Substitutions in a minibinder against a PPOX class F420-dependent oxidoreductase

The binder covers a surface made largely of beta strands, bordered by loops and a helical segment, on a TIGR03668 family PPOX class F420-dependent oxidoreductase from the Terrabacteria group. Aliphatic and aromatic side chains share this surface with several charged ones. All structures and binding effects described here come from computation, and none is measured.

Target sequence: MHDARLTAARVARLATVDPDGRPHLVPIVFALDGNTLYSAVDRKPKRSQTLRRIENARARPDVTILVDHYEDEWSRLWWIRVRGRARVLDDGEERERALGLLQEKYPQYRDEPPDGPVLAVDVTEAREWTASATQPTTPGPERIDRS

The starting binder has 63 residues and forms two helices joined by a loop: MSEKERALEAFAEAYTAAIRDALRMNGYDPNDPKNQARIEELVEAHMEEFEAFFNSLDDDDDS

Co-folded model of the target and the binder:
């Protein structure tokens, strides 16, 4: 998946479901490589939220990511919603490659690289909306990939 | 009717749809009242955190 908006976007929202069936939504930073989205364990003070997203993804790998863009000029708004299957990279060559991509995108990771797992999401479906290209709302169904 | 209100509604709907998708993909019913209440809570919290999160993006690497 290649989209200049996704390459430039800094933050996304990751939706997961925990082992008890409860949904969670957390902000993430990310980098793309082909059809895979990578997010490292964040260095935020809320360690439990970081562990929770990894635990959720191990137990229930079907996840959703929303990349959205908000600014005061409403004609420039957009979002992209991604469905994917998560893999947790505890070590190995793919993890190190993902960290390299994250370090290229986020200078904070160059000074203090993440030392936890990397979440890799293999994208299965994506949908988008842009304010400038669409009259809001044809009252038709949303596009959903059925395959 | 204002463009601002429509845009905020579109984003809230996008967050809602993302959470509903995750539930469905994992075999849960997003229309169960406990899930609907939780979805509303999560969406409201993220709409409130929107500005704070973006403002912290440039300086939130450490310290």
């Amino acid at each position: 998946m290649h989209d200049a908006r996704l390459t430039a976007a800094r933050v996304a929202r990751l939706a997961t479901v925990d082992p008890d069936g409860r949904p969670h939504l957390v902000p993430i930073v990310f980098a793309l490589d082909g059809n895979t989205l990578y997010s490292a364990v964040d260095r935020k003070p809320k360690r439990s939220q970081t562990l929770r997203r990894i635990e959720n993804a191990r137990a229930r790998p079907d996840v959703t990511i929303l990349v959205d863009h908000y600014e005061d000029e409403w004609s420039r708004l957009w979002w992209i919603r991604v469905r994917g299957r998560a893999r947790v990279l505890d070590d190995g060559e793919e993890r190190e490659r993902a960290l390299g991509l994250l370090q290229e995108k986020y200078p904070q990771y160059r000074d203090e690289p993440p030392d936890g797992p990397v979440l890799a999401v293999d994208v299965t479906e994506a949908r988008e909306w842009t304010a400038s290209a669409t009259q809001p709302t044809t009252p038709g169904p949303e596009r959903i990939d059925r395959s | 009717m204002s463009e601002k209100e429509r845009a905020l509604e579109a984003f809230a709907e996008a967050y809602t749809a993302a959470i509903r998708d995750a539930l469905r993909m994992n075999g849960y019913d997003p229309n169960d009242p406990k899930n609907q209440a939780r979805i509303e809570e999560l969406v409201e919290a993220h709409m409130e955190e929107f500005e704070a999160f973006f403002n912290s993006l440039d300086d939130d690497d450490d310290s």

Each mutant is built on and compared with the current lead, initially this starting design. All substitutions are in the binder.

The first mutant combines A18L and R20E in helix 1. Binder Ala18 rests against target Arg81 and hydrogen bonds through its backbone to Thr64, while binder Arg20 has no lasting contact. Predicted affinity for the target improves, and both substitutions are kept. Leu18 retains those interactions and also reaches target Arg13, Ala15, Ile65 and Leu66. Since Glu20 stays out of contact, leucine filling space over the strands is the likelier cause, although the two are not tested separately.

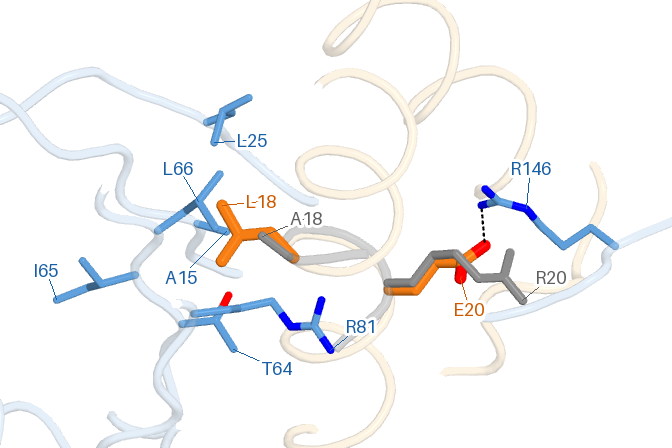
A18L and R20E, with old side chains in gray, new ones in orange and target residues, including Ala15, Thr64, Leu66 and Arg81, in blue. Each close-up shows one of several predicted models, with close polar atoms joined by dashes; only those that persist from model to model count as bonds in the text.

A7L and A10F replace binder alanines that touch target Trp74 and Gly140, respectively. Introducing them raises the computed affinity, and both join the current lead. Leu7 lies against target Tyr70 and Trp74, and Phe10 against Trp79 and Trp129. Larger hydrophobic side chains probably bury more of this aromatic patch, but the share due to each is unknown.

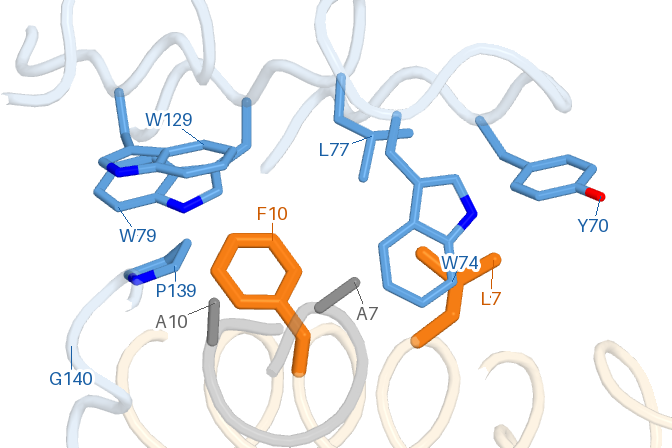
A7L and A10F near target Tyr70, Trp74, Trp79 and Trp129.

T16Y is paired with N26E. Binder Thr16 has no regular partner, whereas Asn26 touches target Val17 and Arg60 and hydrogen bonds to the backbone of Asp62. The pair makes the binder bind far worse in the prediction and is discarded. The mutant cannot be placed reliably on the target, so its contacts are unknown. Glutamate lacks the side-chain hydrogen bond donor of asparagine and could be repelled by target Asp62, but Tyr16 may also be responsible.

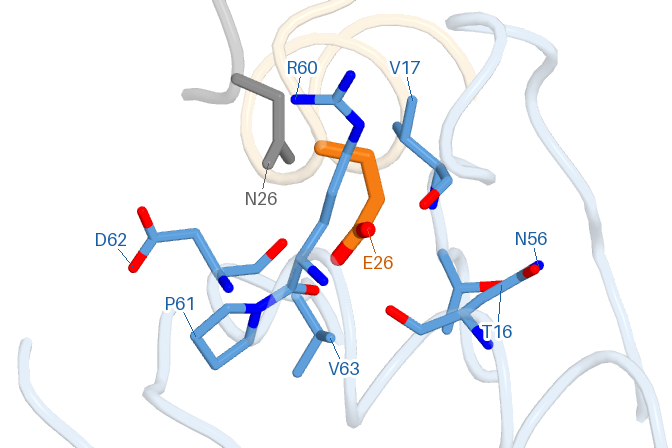
N26E, laid onto the earlier design's pose, near target Val17, Arg60 and Asp62.

T16Q and A17H alter the same binder threonine and the adjacent Ala17, which touches target Glu142. Predicted affinity is essentially maintained, and neither is adopted. Gln16 finds no partner and His17 only grazes target Arg81, so the longer side chains appear to add little.

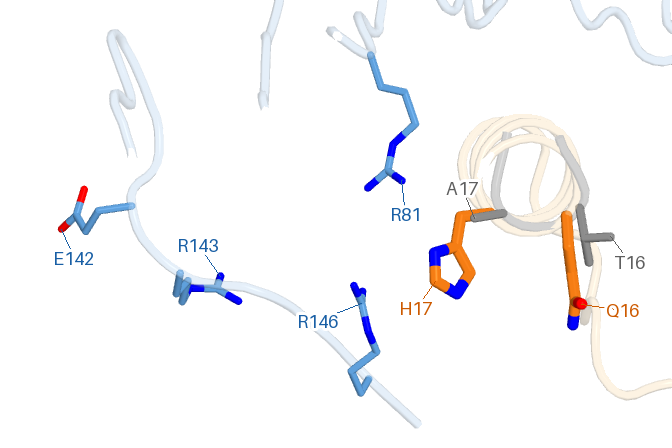
T16Q and A17H near target Arg81 and Glu142.

H46N changes a helix 2 histidine that lies on target Leu25 and Val26. Introducing it keeps the modelled affinity about level, and the current lead stands. Asn46 touches target Arg13 and Leu25, apparently an even exchange.

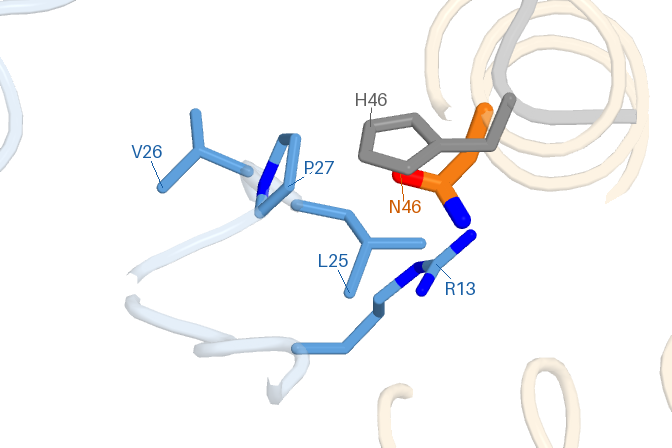
H46N beside target Arg13, Leu25 and Val26.

E3K reverses the charge of binder Glu3, which rests on target Trp74. The mutant is expected to bind much as before and is set aside. Lys3 also rests on Trp74, and binder Phe10 picks up target Pro139. Either long side chain can lie along an indole ring, which may explain why the charge matters little.

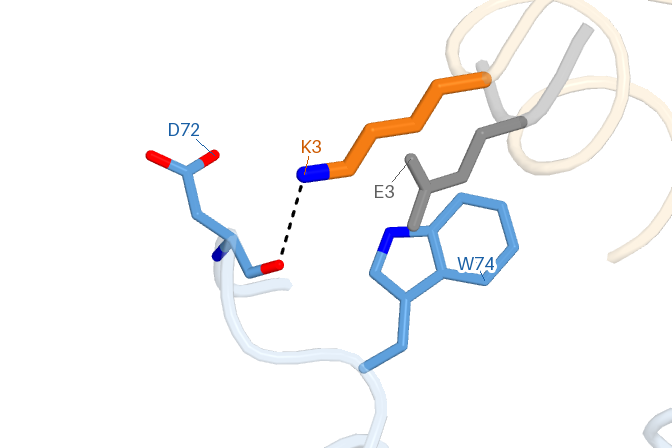
E3K near target Asp72 and Trp74.

A14N, H46N and F50H are made together. Binder Ala14 skims target Leu66 and Trp79, His46 lies on Leu25 and Val26, and Phe50 has no consistent contact. Computed affinity improves, and all three are carried forward. Asn14 sits more closely against target Leu66 and Trp79 and hydrogen bonds to Asp68, as binder Tyr15 loses its own bond to that aspartate. Asn46 hydrogen bonds to target Arg13 and the Leu25 backbone, while His50 just brushes Arg13. Because H46N alone has little effect, the gain probably needs one or both of the others, with the closer fit of Asn14 a plausible contributor.

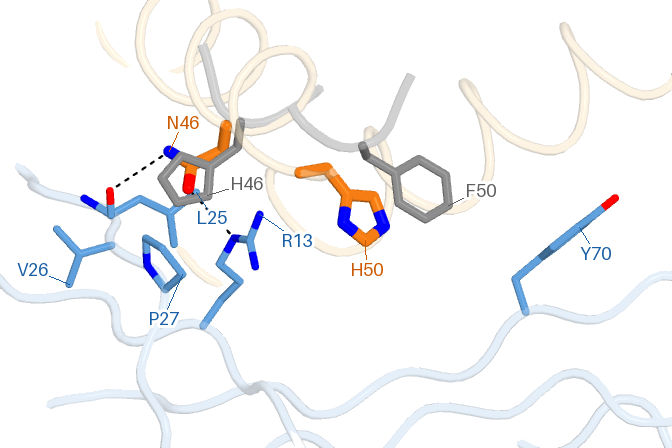
H46N and F50H near target Arg13, Leu25 and Tyr70.

E9Q removes a charge from binder Glu9, which makes no sustained target contact. The substitution leaves predicted affinity about where it was and is not retained. Gln9 likewise remains outside the interface.

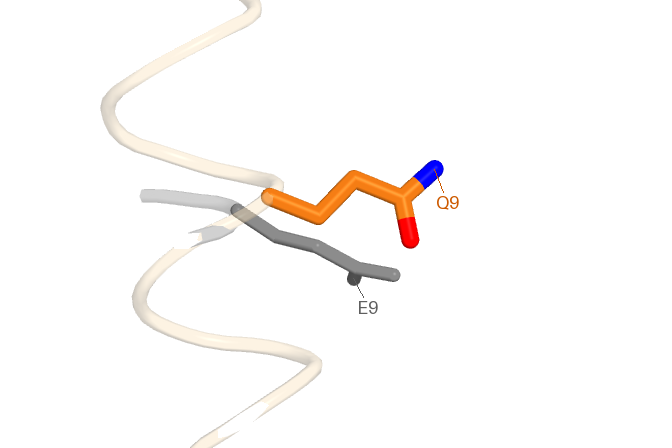
E9Q, with no target residue close enough to be drawn.

R38W replaces a binder arginine that touches target Pro23, hydrogen bonds to its backbone and sits near the like-charged Arg22. The mutant is modelled to bind about equally well, so Arg38 stays. Trp38 lies against target Arg22 and Pro23. New packing and relief of repulsion may offset the lost hydrogen bond.

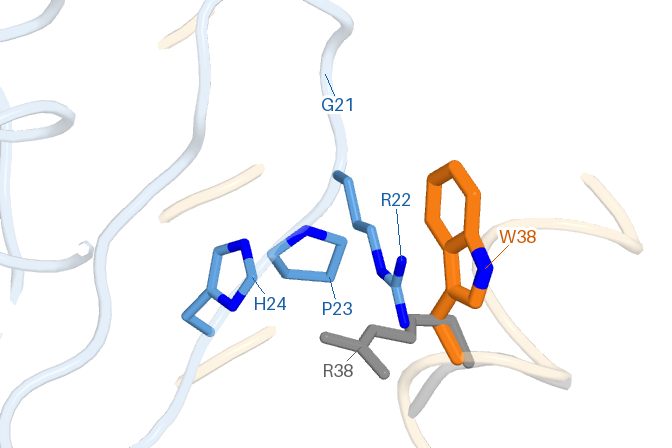
R38W beside target Arg22 and Pro23.

F53M changes binder Phe53, which has no stable target contact in the current lead. Expected affinity is little changed, and the substitution is dropped. Met53 also fails to engage the target, consistent with a peripheral position.

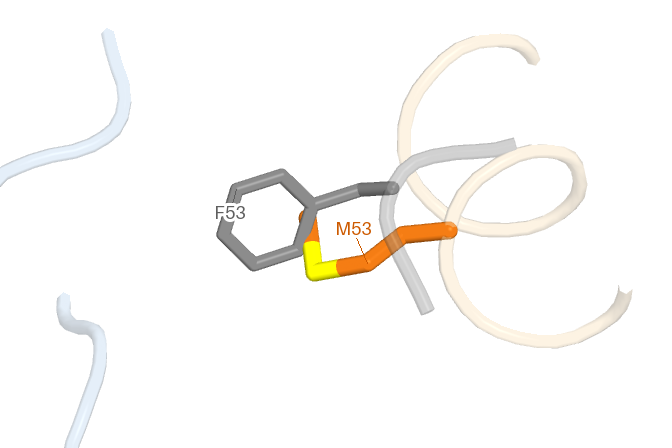
F53M, with the old binder laid onto the new pose and no target residue close enough to be drawn.

F11V shrinks a binder side chain that presses on target Asp68 and Tyr70. Introducing it raises predicted affinity, and this mutant becomes the current lead. Val11 touches only Tyr70, but binder Leu7 now reaches target Leu77, Phe10 reaches Trp74, and Asn14 hydrogen bonds to Tyr70. The smaller residue seems to let its neighbors settle more closely into the aromatic patch.

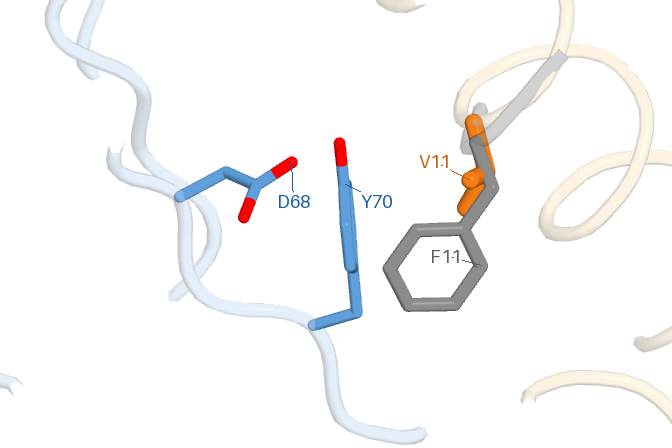
F11V beside target Asp68 and Tyr70.

L42P and E49K both fall in helix 2, where binder Leu42 covers target Pro23 and His24 and Glu49 forms a salt bridge with Arg13. Together they make little difference to computed binding, and neither is kept. Pro42 retains only Pro23, Lys49 hardly reaches Arg13, and binder Arg38 trades its hydrogen bonds to Pro23 and His24 for one to the target Asp20 backbone. Proline usually disrupts helices and a salt bridge is lost, so the contacts do not readily explain this tolerance.

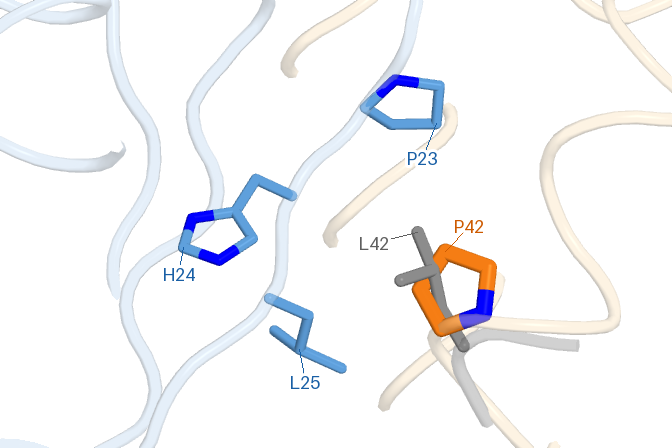
L42P near target Pro23, His24 and Leu25.

The next mutant carries E13Y, Y28D and L42Y. Binder Glu13 grazes target Pro141, and Leu42 covers Pro23 and His24. Tyr28, in the binder loop, lies across target Val17, Gly21 and Arg60 and hydrogen bonds to the arginine. Predicted affinity worsens sharply, and the current lead is unchanged. Tyr13 meets target Trp79, Pro139 and Gly140, Asp28 forms a salt bridge with Arg60, and Tyr42 contacts His24 and Leu25. The binder shifts, however, pulling Leu7 off target Trp74 and Leu77, and Phe10 off Trp74. Loss of the ring at 28 or crowding by the new tyrosines could be responsible, but no substitution can be singled out.

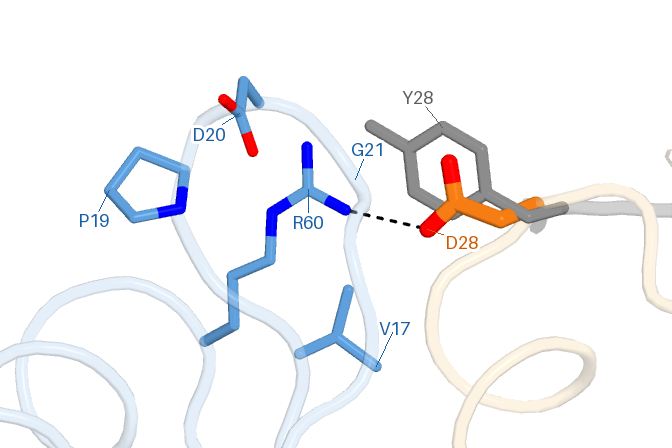
Y28D near target Val17, Gly21 and Arg60.

N26Y returns to the binder asparagine that contacts target Val17, Arg60 and the Asp62 backbone. Introducing tyrosine roughly preserves modelled affinity, and Asn26 is retained. Tyr26 keeps these partners and adds a hydrogen bond to the Arg60 backbone, but binder Tyr28 stops packing against Arg60 and Ala22 leaves target Ala15. Gains and losses appear to cancel.

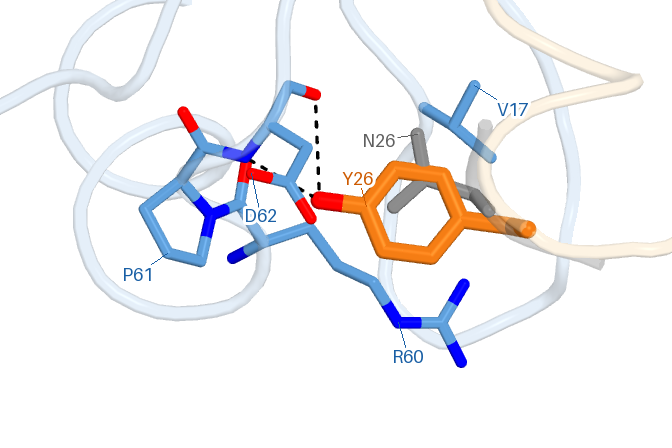
N26Y beside target Val17, Arg60 and Asp62.

E13K reverses the charge of the binder glutamate that grazes target Pro141. The mutant is predicted to bind about the same and is not taken forward. Lys13 has no persistent partner, suggesting that charge matters little here, and binder Arg38 loses its hydrogen bond to target His24.

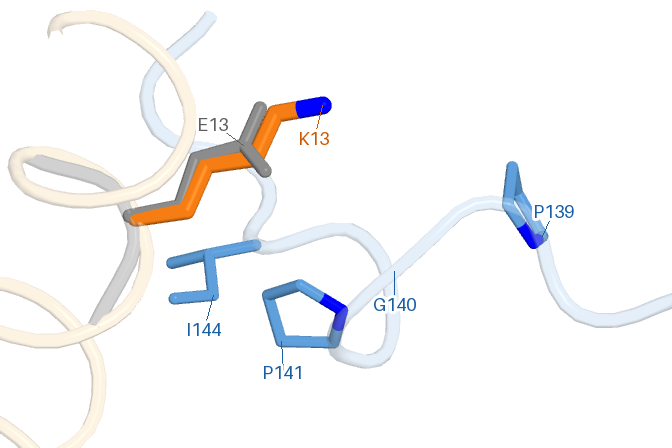
E13K near target Pro139, Gly140 and Pro141.

E13L puts a hydrophobic residue in place of that same lightly engaged glutamate. Computed affinity is about maintained, and Glu13 remains. Leu13 only brushes target Glu142 and probably buries too little surface to matter.

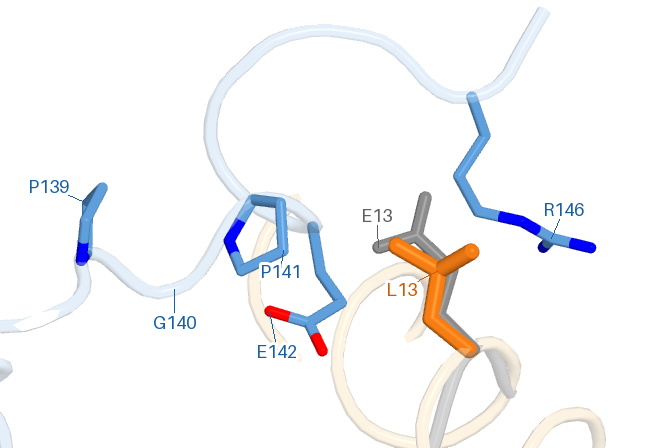
E13L near target Pro141 and Glu142.

The best design overall is the lead obtained with F11V, which carries A7L, A10F, F11V, A14N, A18L, R20E, H46N and F50H. It is predicted to bind far better than the starting design, and its interface is modelled with confidence.

Final sequence: MSEKERLLEFVAENYTALIEDALRMNGYDPNDPKNQARIEELVEANMEEHEAFFNSLDDDDDS

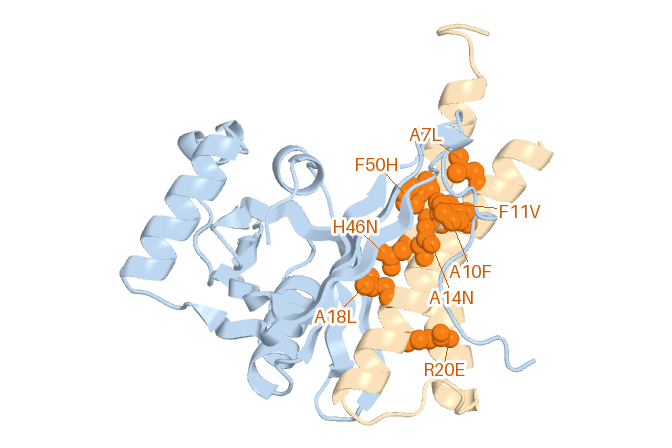
The final complex, with the target in pale blue, the binder in pale orange and side chains that differ from the start as orange spheres.

The predictions favor a binder whose first helix carries most of the interface. Leucine at 7 and phenylalanine at 10 cover the target patch around Trp74, Leu77 and Trp79, with valine preferred to phenylalanine at 11, against Tyr70. Asparagine at 14 hydrogen bonds to target Tyr70 and Trp79 in the final model, and leucine at 18 fills the strand surface around Ala15, Thr64 and Leu66. Of these, only the valine's benefit is shown in isolation. Binder Tyr15, Ile19 and Asp21 are never varied, but supply packing on target Leu25 and, for the aspartate, a salt bridge to Arg83.

Near target Val17 and Arg60, the favored arrangement is a neutral hydrogen bond donor at binder position 26 with tyrosine at 28. On helix 2, Asn46 offers hydrogen bonds to target Arg13 and the Leu25 backbone. The individual substitutions tried at binder positions 3, 9, 13, 38 and 53 offer little predicted gain. The models argue against excess bulk at 11 and against the combinations T16Y with N26E and E13Y with Y28D and L42Y. Both combinations place an acid near target Arg60 and add tyrosine elsewhere, so either feature warrants caution.